Minibinder variants against a KaiC-like domain-containing protein from Halobacteriales

Target sequence: MTDPLASLDDASSILFLTPSLGDATNDTCIRLLDPTEPAATNVLFVTFTGSPRDRLEAWIDRAGGRPATAHVVTAGETAGRSDGDGPAPDSVERVGTPSDLTGISIRVSEVLSEWSDTDANSVVCFDSITALLQYVDVETAYEFLHVLTGRLYAFGAKGHFHLDPGAHPDMTVARIQTLFDAMVEADGDDLAVRRQ

Starting binder sequence: GREDLSEIGDIAREAVGRKAEENPELTPFEIQYMGDEAFAKVAEEWRARGGRADKRELVEKHLRELLEMVLELKRAQ

Here is the predicted structure of the unmutated complex.
Amino acid sequence: MTDPLASLDDASSILFLTPSLGDATNDTCIRLLDPTEPAATNVLFVTFTGSPRDRLEAWIDRAGGRPATAHVVTAGETAGRSDGDGPAPDSVERVGTPSDLTGISIRVSEVLSEWSDTDANSVVCFDSITALLQYVDVETAYEFLHVLTGRLYAFGAKGHFHLDPGAHPDMTVARIQTLFDAMVEADGDDLAVRRQ
Amino acid sequence: GREDLSEIGDIAREAVGRKAEENPELTPFEIQYMGDEAFAKVAEEWRARGGRADKRELVEKHLRELLEMVLELKRAQ
């Protein structure tokens, strides 16, 4: 079977359509980060509600080793609340409130700017747009994501952004998807991929 | 290094926050753009000067220029 994710090799920003709850989400999330050369990959988790330790554990399990660097930018009070049993990231940086989009954007730019001076691949997991929309309206989120996806491209980074399509009106999902190079939707073990 | 970029980012975030308070007509997009772009320009110039320039001075310089440009564009609308 042809790898459905191969068409994403030149995509910088990927919209990942996935239910907010689901174990299959972690596997696809890690596949989108392309962990085939872990020692040559820097991973940034931008998280509102998820567990970066769980994601890093899944990454290590699939890759057979840690990434070169794992950094977390956490937004708001719920980020980093659980110190679960998973492996620790190399660094964690907290933004005071989840609505501080400028703060989030600057922290991401700091990380990607530093990493652009290295030979490693820079990959980003943003979890999630659905959570972001609990704090800001759609127009504000759209504008923020426009800036952020532009930064991924400028720094030669590749990233995917989680969105639960069942949690939002179809028109909201349609508007947000216009910002991304590609979309991936998980359907059990199958993936639907669309380039734009 | 990374500590220097983080310090530049902290200074930029604080400075753009002050500009936002002083200029209530700025939209959230303009504030984010200015903060992010100020960081990028300062990081580039600071590195080009061999890491010896005053980070606060560079942030204030670039942010002032960005604010003037944004306000000019808003008036042209």

All structures and outcomes below came from computation, and none was measured by experiment.

Variant 1. The starting binder, as first parent, received tyrosine in place of Glu37, a helix 2 residue salt-bridged to target Arg151. Against the parent, this variant was predicted to bind more weakly and was set aside. It could not be placed reliably on the target, perhaps because a neutral ring cannot replace the charge pairing.

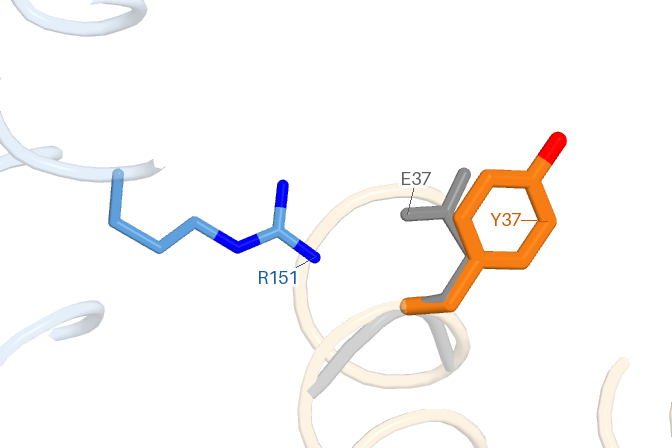
Tyrosine in place of Glu37, overlaid on the parent's pose near target Arg151, with the old side chain gray, the new one orange and target residues blue. These views use one predicted model apiece and draw its polar contacts as dashes; the text goes by what most predictions agree on, which may be fewer bonds.

Variant 2. Tryptophan went in place of binder Asp10, which formed a salt bridge from helix 1 to target Arg107. The variant was dropped, with worse predicted binding. Its position was uncertain, and either the lost charge or the added bulk could have been responsible.

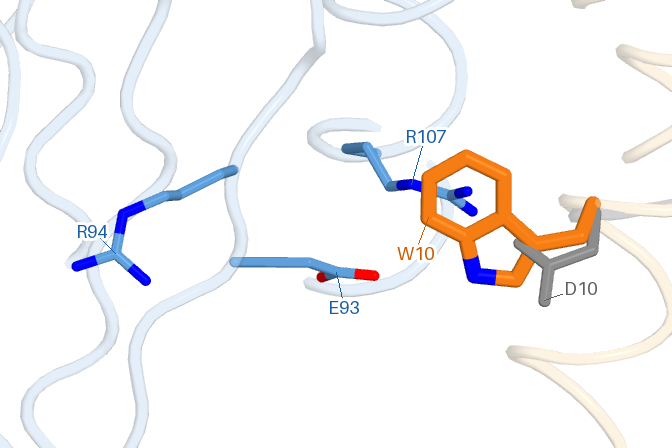
Tryptophan in place of Asp10, overlaid on the parent's pose near target Glu93, Arg94 and Arg107.

Variant 3. The binder took asparagine in place of Asp10 and tryptophan in place of Glu37, the partners of target Arg107 and Arg151 respectively. Computed binding was weaker than that of the parent, which was retained. No dependable arrangement emerged. Removing both acids probably hurt, though their shares could not be separated.

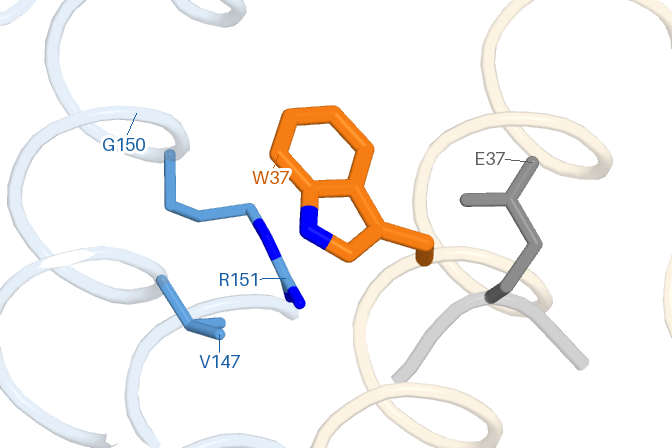
Tryptophan in place of Glu37, with target Val147, Gly150 and Arg151.

Variant 4. Methionine went in place of Gln32 on binder helix 2. The glutamine lay against target Thr102, Ser105, Phe144 and Val147, with hydrogen bonds to the first two. Predicted binding was enhanced, and this variant became the parent. Met32 nestled against target Leu101, Thr102, Phe144 and Val147, while binder Asp36 and Phe39 lost their packing against target Arg151 and Ser113 respectively. This largely hydrophobic patch apparently suited a flexible nonpolar chain better than an amide.

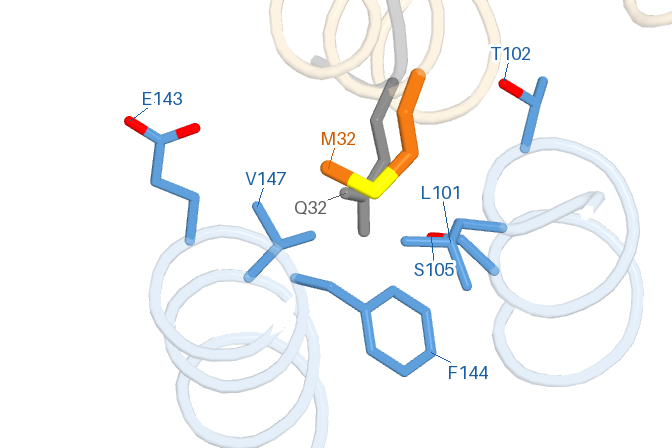
Methionine in place of Gln32, with target Leu101, Thr102, Ser105, Glu143, Phe144 and Val147.

Variant 5. Threonine was put in place of Val16 on binder helix 1, which only grazed target Thr102. Compared with the parent, the variant was predicted to bind far more weakly and was discarded. Its placement was unresolved. So slight a contact does not explain the loss, though a hydroxyl may have disturbed the binder's own nonpolar packing.

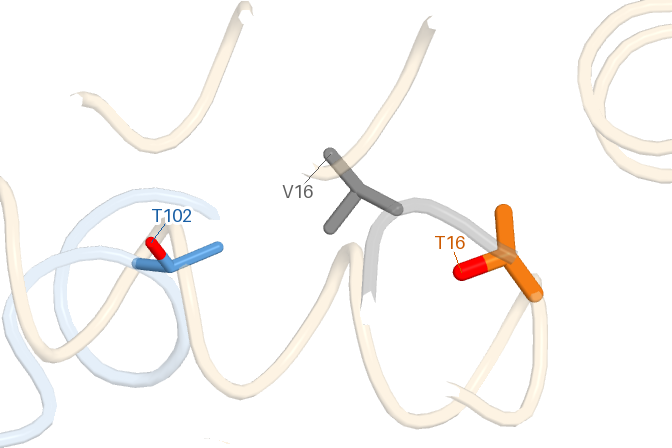
Threonine in place of Val16, overlaid on the parent's pose near target Thr102.

Variant 6. Serine went in place of Arg13 on binder helix 1, which paired with target Asp100 and rested against Thr102 and Ile106. This variant was dropped, as its expected binding was far worse. No trustworthy complex was obtained. Serine probably lacked both the charge for the salt bridge and the length for the packing.

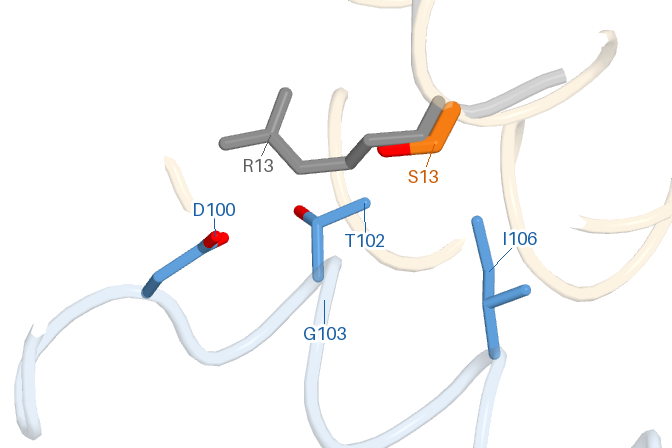
Serine in place of Arg13, with target Asp100, Thr102, Gly103 and Ile106.

Variant 7. Binder helix 1 received alanine in place of Gly9, which lightly brushed target Ile106, Arg107 and Glu110. Modelled binding was on par with the parent's, and glycine stayed. The new methyl group met target Glu110, but neither this contact nor alanine's usual preference for helices seemed to add much.

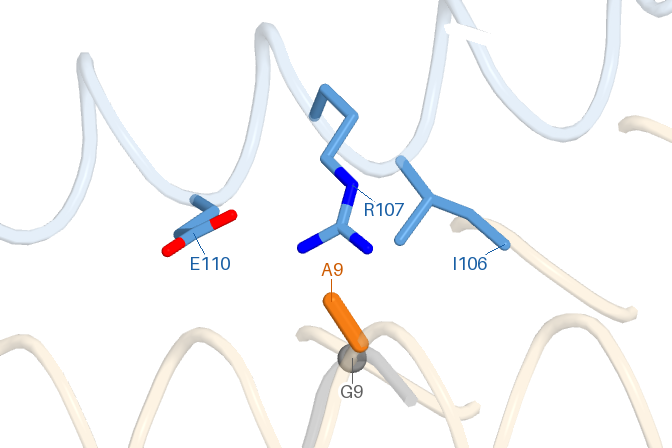
Alanine in place of Gly9, with target Ile106, Arg107 and Glu110.

Variant 8. Binder helix 2 took valine in place of Phe29 and tyrosine in place of Phe39. The first ring had covered target Glu143 and Val147, and the second target Ile106, Ser109 and Glu110. Predicted binding was diminished, so both phenylalanines stayed. The new contacts were uncertain, and a smaller side chain at 29, a hydroxyl at 39 or both may have spoiled the fit.

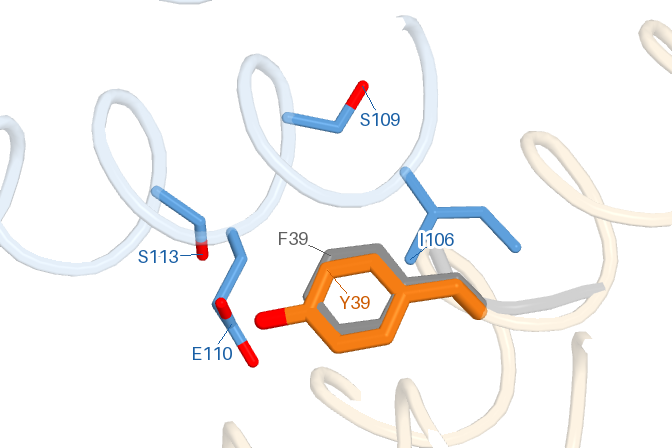
Tyrosine in place of Phe39, with target Ile106, Ser109, Glu110 and Ser113.

Variant 9. Leucine went in place of binder Met32, which contacted target Leu101, Thr102, Phe144 and Val147, and aspartate in place of binder Glu37, the partner of target Arg151. Against the parent, the variant was expected to bind more weakly and was not kept. It had no well-defined position. Both substitutions conserved chemistry, suggesting that leucine's branching, aspartate's shorter reach or both mattered.

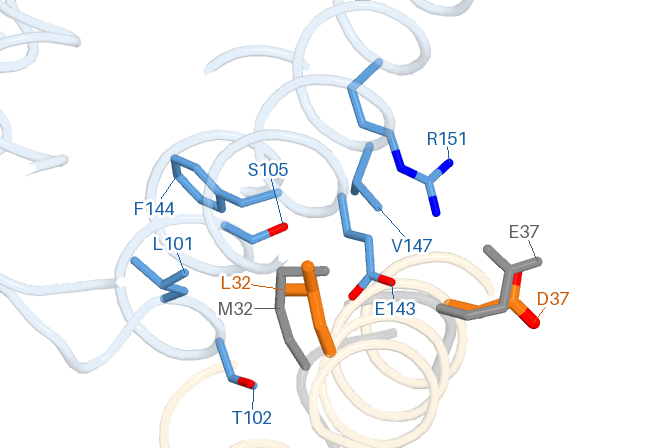
Leucine in place of Met32 and aspartate in place of Glu37, with target residues including Leu101, Phe144, Val147 and Arg151.

Variant 10. Histidine was put in place of Asp36 on binder helix 2, which hydrogen-bonded to target Ser105 and Ser109 and formed a salt bridge with Arg151. The variant was dropped for worse computed binding. Its bound geometry was unreliable. A larger, mostly neutral ring probably could not satisfy the partners of a compact carboxylate.

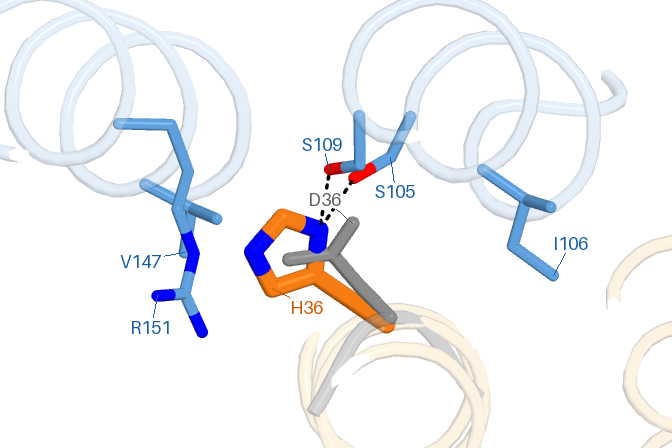
Histidine in place of Asp36, with target Ser105, Ile106, Ser109, Val147 and Arg151.

Variant 11. Threonine went in place of binder Arg13, which engaged target Asp100, Thr102 and Ile106. Predicted binding was far weaker than that of the parent, which was retained. The complex was again poorly defined. As with serine, a short polar side chain seemed unable to stand in for arginine.

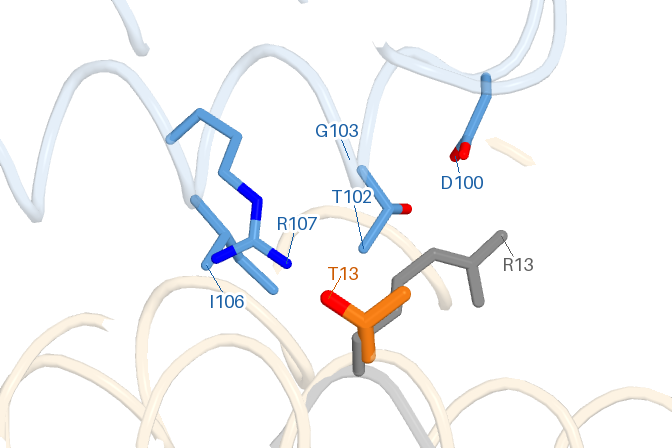
Threonine in place of Arg13, with target Asp100, Thr102, Gly103, Ile106 and Arg107.

Variant 12. Valine went in place of the same binder Arg13, the salt-bridge partner of target Asp100. Modelled binding was diminished, and arginine stayed. Val13 only skimmed target Gly103 and Ile106, while binder Arg2 gained a hydrogen bond to target His71. Valine cost less than serine or threonine, possibly because a nonpolar group better suited target Ile106, but it too left Asp100 without its partner.

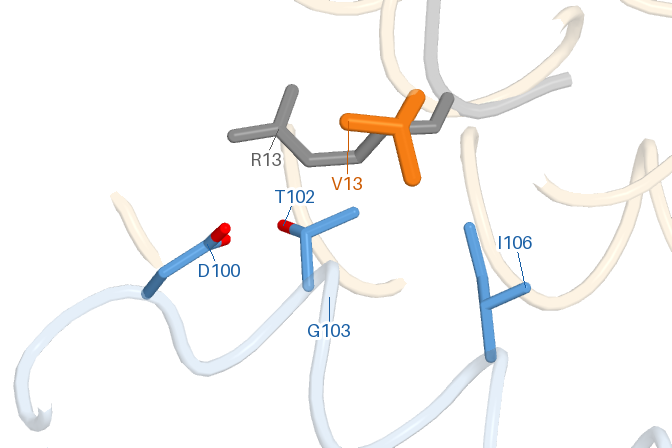
Valine in place of Arg13, with target Asp100, Thr102, Gly103 and Ile106.

Variant 13. Arginine was put in place of binder Met32, which sat among target Leu101, Thr102, Phe144 and Val147. Relative to the parent, the variant was predicted to bind far more weakly and was rejected. Its contacts could not be assigned with confidence. Burying a charge in this hydrophobic patch was the likely penalty.

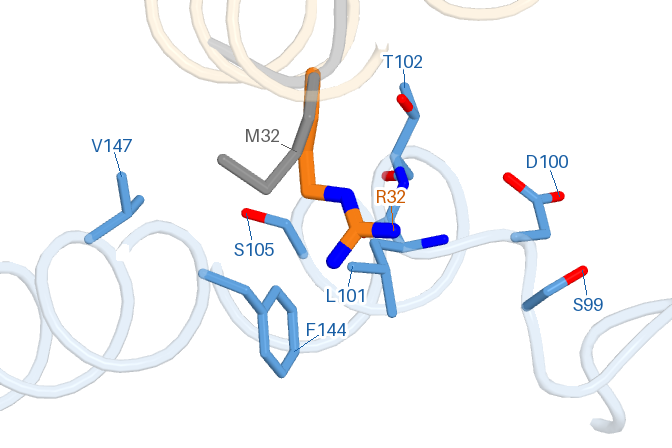
Arginine in place of Met32, overlaid on the parent's pose near target Leu101, Thr102, Phe144 and Val147.

Variant 14. Methionine went in place of Gly1, in the binder's N-terminal loop, which had no lasting contact with the target. With better predicted binding, the variant was kept as the parent. Met1 only brushed target Asp117, which hardly explains the gain. The effect may have been indirect, since binder Arg2 gained a hydrogen bond to target His71 and binder Phe39 regained contact with target Ser113.

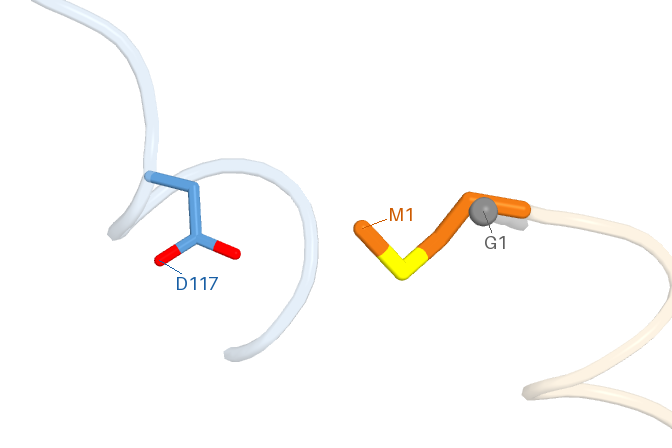
Methionine in place of Gly1, with target Asp117.

Variant 15. Binder helix 2 received lysine in place of Arg47, which hydrogen-bonded to the backbone and side chain of target Ser113 and paired with Asp117. Computed binding was stronger than the parent's, and the substitution was carried forward. Lys47 kept those interactions and also lay against target Asp117, while binder Asp36 gained packing against target Val147. The slimmer cation may have fitted more closely.

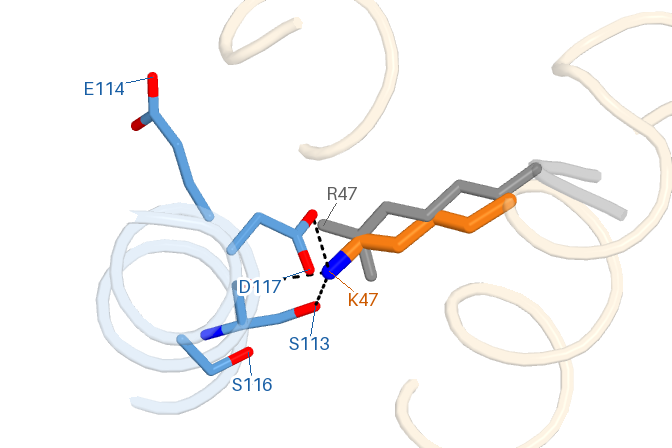
Lysine in place of Arg47, with target Ser113, Glu114, Ser116 and Asp117.

Variant 16. The binder took arginine in place of Ser6 on helix 1 and arginine in place of Lys41 on helix 2. The serine had faint contact with target Glu93, Arg107 and Glu110, and the lysine had no persistent target partner. Predicted binding was enhanced, and both substitutions were kept. Arg6 formed a salt bridge with target Glu93 and lay along target Arg107 despite their like charges, while Arg41 remained unengaged. Packing of binder Met32 against target Thr102 and of binder Asp36 against target Arg151 was absent. The new salt bridge is a plausible contributor, but neither substitution was tried alone.

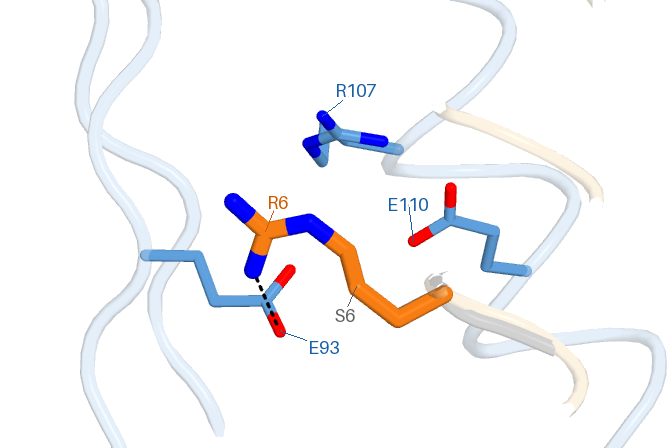
Arginine in place of Ser6, with target Glu93, Arg107 and Glu110.

Variant 16 was the best overall, carrying Met1, Arg6, Met32, Arg41 and Lys47. Its interface was modelled with confidence, and its predicted binding was far better than that of the starting binder.

Final binder sequence: MREDLREIGDIAREAVGRKAEENPELTPFEIMYMGDEAFARVAEEWKARGGRADKRELVEKHLRELLEMVLELKRAQ

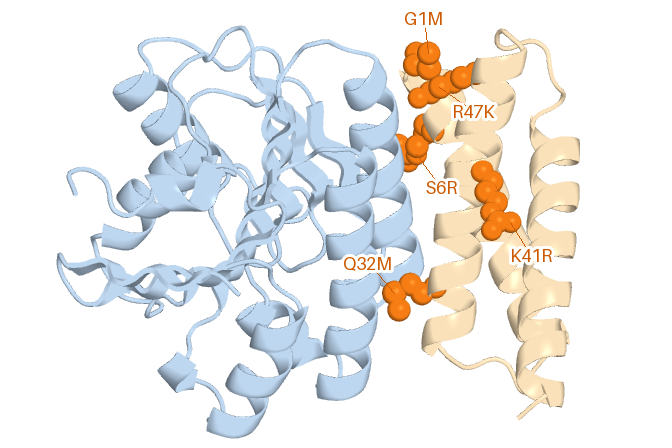
The whole final complex, with the target pale blue, the binder pale orange and side chains that differ from the start as orange spheres.

The predictions favored a binder with nonpolar contacts flanked by matched charges. Methionine was the best residue tried at binder position 32, facing target Leu101 and Phe144, and phenylalanines at binder positions 29 and 39 supplied further packing. The preferred binder acids were Asp10 opposite target Arg107, and Asp36 and Glu37 opposite target Arg151. The preferred bases were Arg13 opposite target Asp100 and Lys47 opposite target Asp117. Binder Met1 was also favored, as were Arg6 and Arg41 taken together.

The predictions weighed most heavily against arginine at binder position 32, a short polar residue at 13 and threonine at 16. They also disfavored valine at 13 and bulky rings in place of the binder's salt-bridging acids.